# Varying a minibinder against an acylphosphatase

The target is an acylphosphatase from Chloroflexota, or possibly one domain of it: MKQVRVKVLLEGRVQGVSMRYYTQRQASEVGVGGFVRNLSDGRVEAVFEGPQDKVDAMLEWCKTGAPSARIDSIALRYEEPEGRFTGFNVRY

The starting design is a 77-residue minibinder: QLRDALDVLFEALRSPEFRDLLEKNGIDTIIFNRRPPGEPSKHAIRLDAGAPDVLYINAGEVKTVEDVLEAARRKAQ

Predicted complex (target, then binder):
Amino acid sequence: MKQVRVKVLLEGRVQGVSMRYYTQRQASEVGVGGFVRNLSDGRVEAVFEGPQDKVDAMLEWCKTGAPSARIDSIALRYEEPEGRFTGFNVRY
Amino acid sequence: QLRDALDVLFEALRSPEFRDLLEKNGIDTIIFNRRPPGEPSKHAIRLDAGAPDVLYINAGEVKTVEDVLEAARRKAQ
Repeated sequence: MKQVRVKVLLEGRVQGVSMRYYTQRQASEVGVGGFVRNLSDGRVEAVFEGPQDKVDAMLEWCKTGAPSARIDSIALRYEEPEGRFTGFNVRY
Repeated sequence: QLRDALDVLFEALRSPEFRDLLEKNGIDTIIFNRRPPGEPSKHAIRLDAGAPDVLYINAGEVKTVEDVLEAARRKAQ
């Protein structure tokens, strides 16, 4: 399976809605590596790395995100896989 | 008639044709904005939506996968 890495930036009502918790839970269930964190400008940054079908599943999930989230804009950046994540973590 | 534009975007992302357009034209970043026209996203400011490697898509302009493909073609021009 082709390995892919995608950086996702979420803008909208995305902080203060438990987005990091739900993203970590979803990524762990799907089986992708990476991280999620809040940015100081109000966005959420997530990086997903893994098999293409699993990363695609995480991207589909990001259309809605956490139950209380409202996604106003999404940026996706395709990056070279690093192969160094040992799970999915919340970063601060 | 009205599809969620984000669903249409992700359908396009699964398309080999769209992926070939992105690669052919050096596009590695896609910004999708649901905000009203004239209200740019922070992504557009921070990533420079006019940069050659960035494809900016406004949700109000997307009804079908072909609309997404056409946006990529216009960027290449």

Every structure and effect described here comes from a computer prediction of the interface, not from measurement.

1. R19K ranks about level with the starting design, which remains the template, the best design so far and the basis for the next variant. In the binder's second helix, R19 forms a salt bridge with target D56. Lysine keeps the positive charge but loses the bridge and only grazes target Q52, which suggests that this ion pair contributes little.

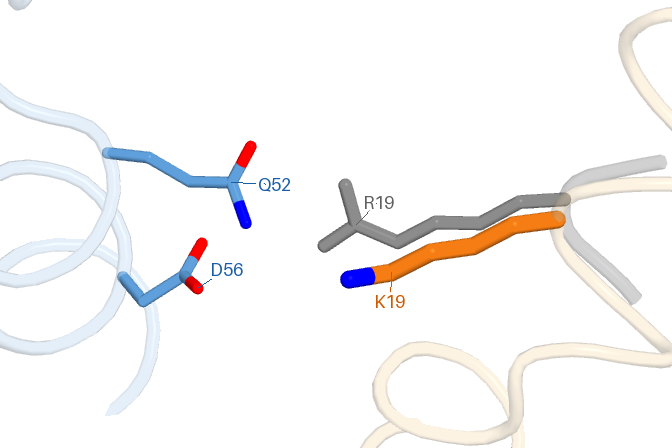
R19K beside target Q52 and D56, with the old side chain in gray, the new one in orange and target residues in blue. Each close-up shows one of several predicted models, with close polar atoms joined by dashes; the description keeps to bonds found in a majority of the models.

2. F10I/R35K is disfavored by the calculation and is dropped. F10, in the binder's first helix, rests against target L59, E60, K63 and L76, whereas the smaller isoleucine reaches only L59 and E60. In a binder loop, K35 lies against target D72 and gives up the salt bridge that arginine makes with target E11. Other contacts shift too, including loss of the bridge from binder R19. Reduced packing at position 10 is a plausible cause, but the two changes cannot be separated.

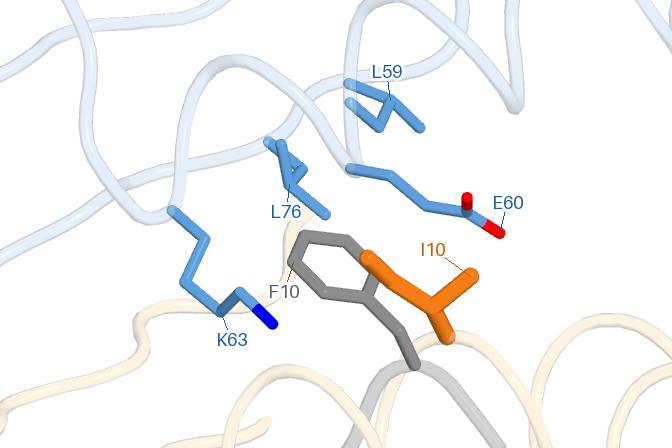
F10I with target L59, E60, K63 and L76.

3. R46E comes out ahead in the prediction and enters the template. In the binder's third helix, R46 pairs with target D41 but also sits close to the positive charge of target R43. Glutamate gives up D41 and forms a salt bridge with R43 instead. Turning a repulsion into an attraction appears to be worth more than the original pairing.

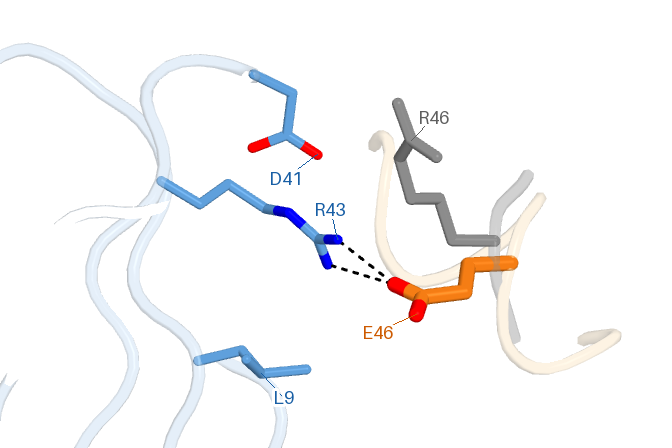
R46E with target L9, D41 and R43.

4. D7L/F10H ranks far worse than the template, and neither change is kept. Both lie in the binder's first helix. Leucine cannot make the salt bridge from D7 to target K63, and the more polar histidine lies against target D56 and E60, leaving L59 and K63. The helix thus loses both an ion pair and hydrophobic packing, and either or both could account for the drop.

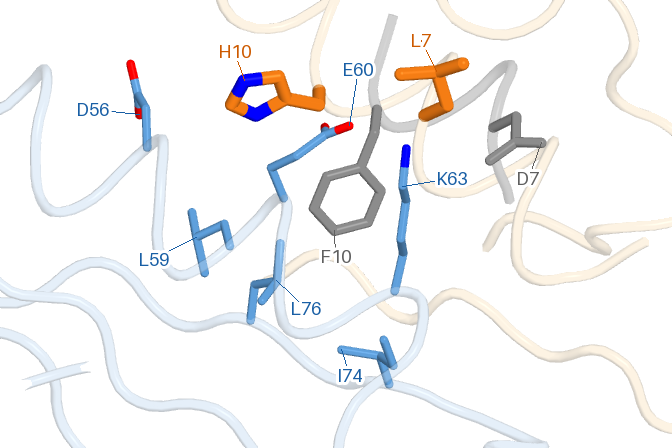
D7L/F10H with target D56, L59, E60, K63, I74 and L76.

5. F10L/D28E comes out behind, so the template stands. Leucine at binder position 10 holds on to target L59 and E60 but loses K63. In the loop before the binder's strand, E28 keeps the backbone hydrogen bond to target Y78 and adds a salt bridge to target R77. The ranking falls despite that new bridge, which points toward the missing phenylalanine ring, although a cost from D28E cannot be excluded.

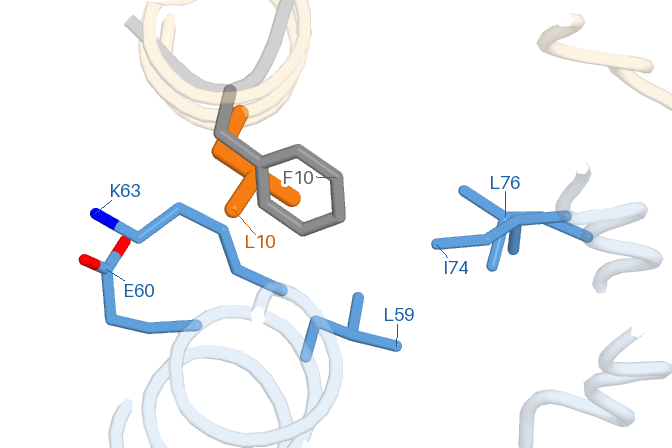
F10L with target L59, E60, K63, I74 and L76.

6. With R34E, the design ranks worse, and arginine stays. From the loop after the binder's strand, R34 donates a hydrogen bond to the backbone of target I71 and lies along target D72. Glutamate retains only the main-chain bond to D72, and farther away binder L6 and R19 lose contacts. The likely problem is that a carboxylate cannot donate the bond to I71, and it also makes a poor neighbor for an aspartate.

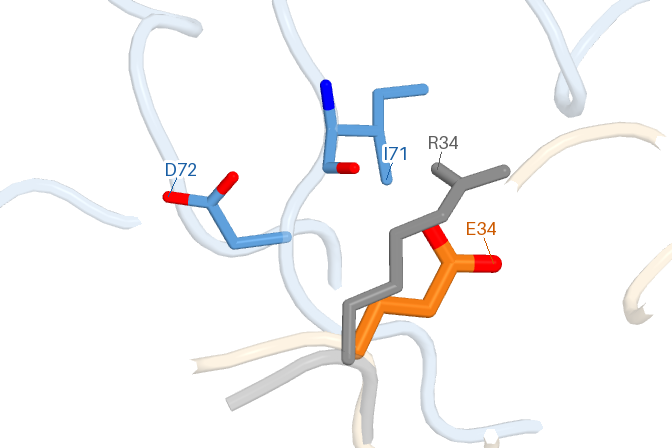
R34E with target I71 and D72.

7. A71I is favored by the calculation and joins R46E in the template. This position is in the binder's fourth helix, and neither alanine nor isoleucine makes lasting contact with the target. The larger hydrophobic side chain might improve packing within the binder, but the interface contacts do not explain the gain.

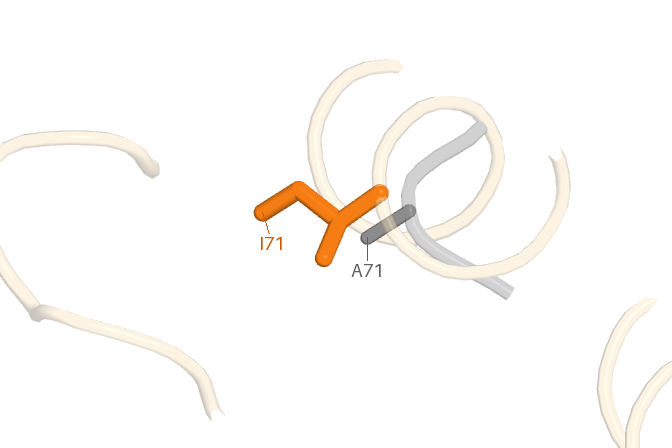
A71I in the binder, with no target residue near enough to draw.

8. K42W/L47F leaves the ranking essentially unchanged and is not carried forward. In the binder's third helix, tryptophan touches target E11, D41 and R43 much as lysine does, and adds a hydrogen bond to the D41 backbone. Phenylalanine settles against target L9 and A75, which leucine only skims. Meanwhile, binder S41 loses a hydrogen bond and binder H43 exchanges some contacts for others, so gains and losses may cancel.

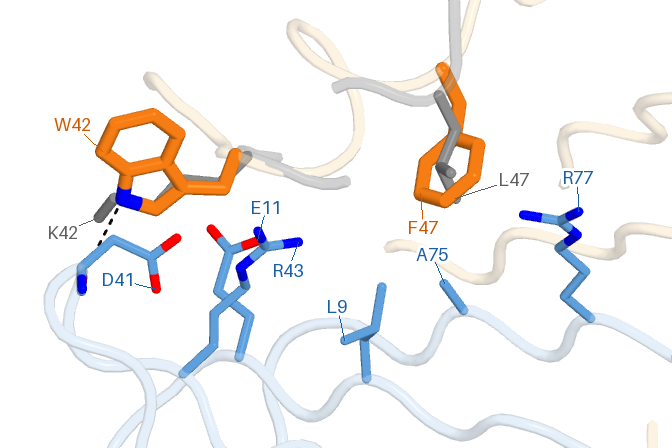
K42W/L47F with target L9, E11, D41, R43, A75 and R77.

9. R19K, now made on the updated template, is neutral in the prediction, and arginine is retained. Once more the binder trades its salt bridge with target D56 for a glancing contact with target Q52, while binder H43 picks up packing against target E11. The same result in two backgrounds strengthens the inference that the bridge is dispensable.

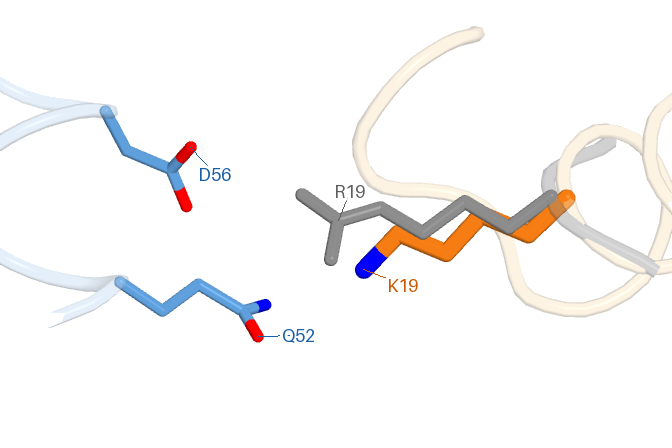
R19K with target Q52 and D56.

10. R34H falls behind the template and is set aside. Histidine in this binder loop preserves both the main-chain bond and the packing with target D72, but misses the hydrogen bond to the backbone of target I71. Glutamate loses that same bond, and histidine brings no negative charge, so arginine's ability to reach I71 is the simplest explanation for both results.

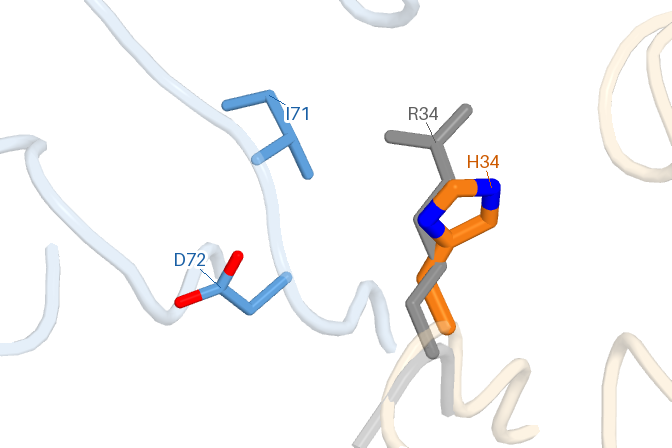
R34H with target I71 and D72.

11. The calculation neither favors nor disfavors F32Y, and the template keeps phenylalanine. This residue on the binder's strand uses its backbone to hydrogen-bond with target S73 and I74. Tyrosine maintains those bonds while losing the packing against I74. The main-chain pairing seems to matter more here than the exact fit of the ring.

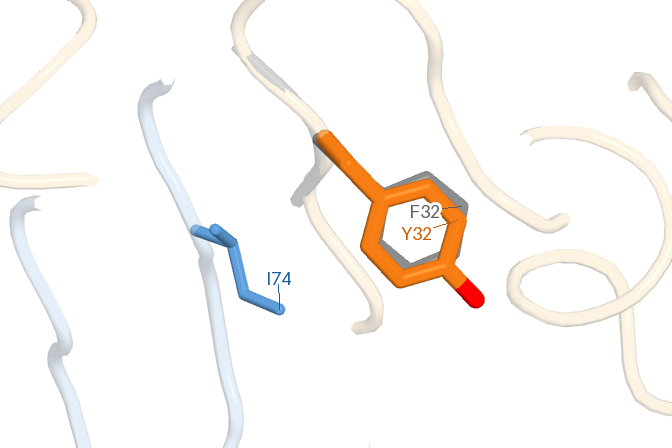
F32Y with target I74.

12. V8I/D28N ranks better, and both changes pass into the template. Position 8, in the binder's first helix, has no persistent target contact before or after. At loop position 28, asparagine removes a negative charge and keeps the backbone bond to target Y78, while neighboring binder T29 gains a hydrogen bond to target R77. That bond may help, as may internal packing by isoleucine, but neither change can take the credit alone.

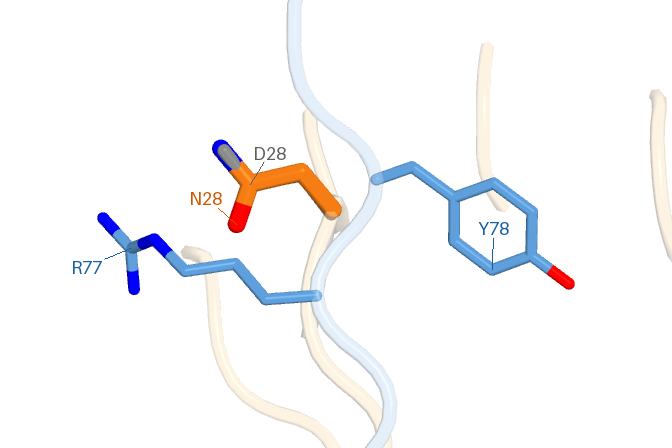
D28N with target R77 and Y78.

13. L13E/R14Y comes out far behind in the prediction and is discarded. In the binder's first helix, L13 brushes target L76 and Y78, and its glutamate replacement hydrogen-bonds to Y78. Tyrosine at position 14 replaces a salt bridge to target E60 with a hydrogen bond and leans on target D56. Despite these new contacts, putting a charge in place of a leucine near hydrophobic side chains may be costly, though this variant does not isolate that effect.

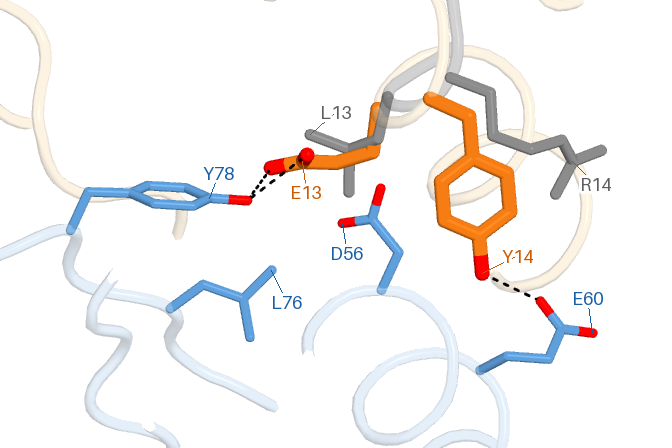
L13E/R14Y with target D56, E60, L76 and Y78.

14. H43S is favored and becomes part of the template. In the binder's third helix, histidine touches target L9, L10, R43, S73, I74 and A75. The much smaller serine gives up most of this and instead hydrogen-bonds to target E11 and R43, with its backbone also bonding to E11. A compact polar group may fit these charged neighbors better than a ring does, even though it touches less of the target.

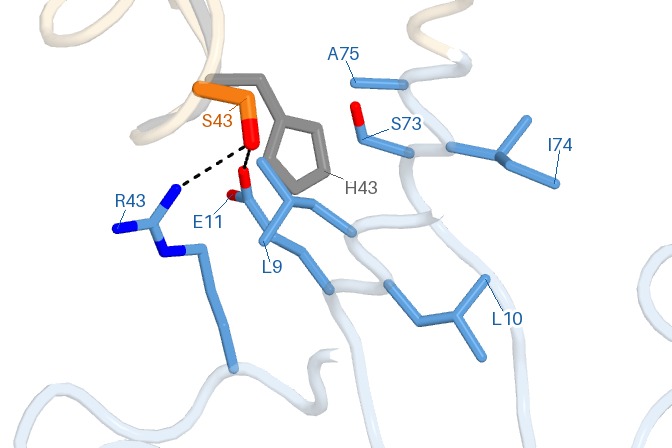
H43S with target L9, L10, E11, R43, S73, I74 and A75.

15. K42R makes no appreciable difference to the ranking, so lysine stays in the binder's third helix. Arginine keeps the backbone bond to target E11 and gains a salt bridge to target D41, but it loses packing on E11 and approaches the like charge of target R43. Attraction and repulsion plausibly offset each other.

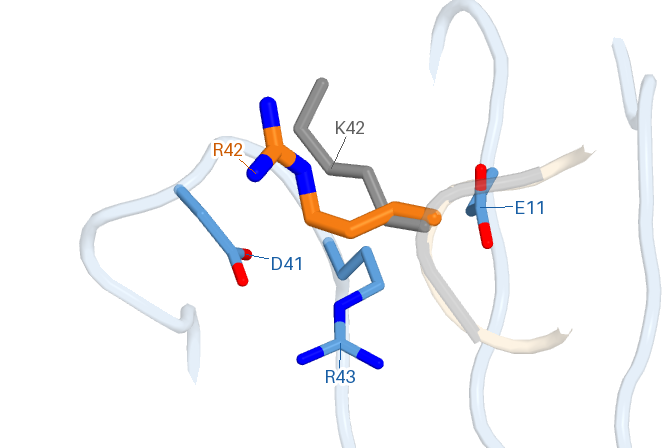
K42R with target E11, D41 and R43.

16. R14E ranks about the same as the template and is not adopted. The change turns a salt bridge between the binder's first helix and target E60 into a close pair of negative charges. Tolerance of a full charge reversal suggests that this bridge carries little weight. It also makes L13E the likelier cause of the drop in variant 13, although tyrosine at position 14 is never tested alone.

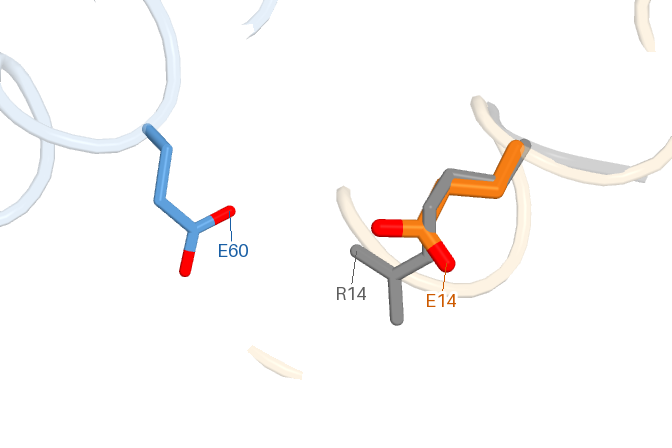
R14E with target E60.

17. L47N is strongly disfavored by the calculation, and leucine stays. From the binder's third helix, L47 makes only light contact with target L9, A75 and R77. Asparagine makes no stable contact, and the binder's strand also loses the T29 bond to target R77 and the F32 packing on target I74. Since phenylalanine is tolerated here in variant 8, a hydrophobic side chain may be needed to hold the helix and strand in place.

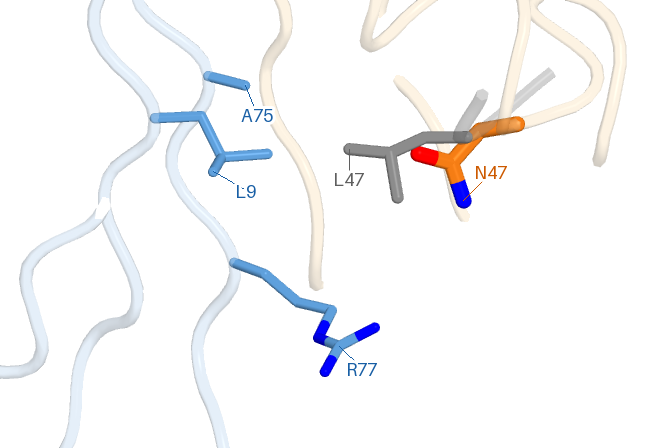
L47N with target L9, A75 and R77.

The best design overall carries V8I/D28N/H43S/R46E/A71I. It ranks far better than the starting design, and its interface is predicted with confidence.

Its sequence is: QLRDALDILFEALRSPEFRDLLEKNGINTIIFNRRPPGEPSKSAIELDAGAPDVLYINAGEVKTVEDVLEIARRKAQ

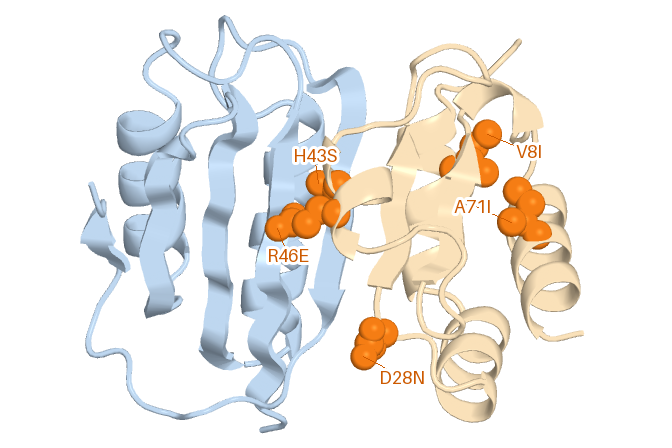
The whole final complex, with the target in pale blue, the binder in pale orange and side chains that differ from the start as orange spheres.

Against this target, the predictions favor a binder that pairs with the strand running from target D72 to Y78. Binder positions 28, 30, 32 and 34 supply the backbone hydrogen bonds, while binder T29 and D53 engage target R77. Position 32 accepts phenylalanine or tyrosine. Position 34 prefers arginine to glutamate or histidine, probably because it is a long hydrogen-bond donor that reaches the backbone of target I71.

Facing the target's helix, the favored design keeps binder F10 against target L59, E60 and K63, with binder L6 and D7 also meeting K63. Every variant that replaces F10 ranks worse, though each carries a second change. Around target E11 and R43, the predictions favor a small hydrogen-bonding serine at binder position 43 and an acidic side chain at 46, while position 42 is permissive. Isoleucine at binder position 71 helps without steady target contact.

The changes to avoid are those that put polar or charged groups in place of hydrophobic ones, most clearly at binder L47 and probably at F10 and L13, even where the original residue hardly touches the target. By comparison, the salt bridges from binder R14 and R19 can each be lost at little predicted cost.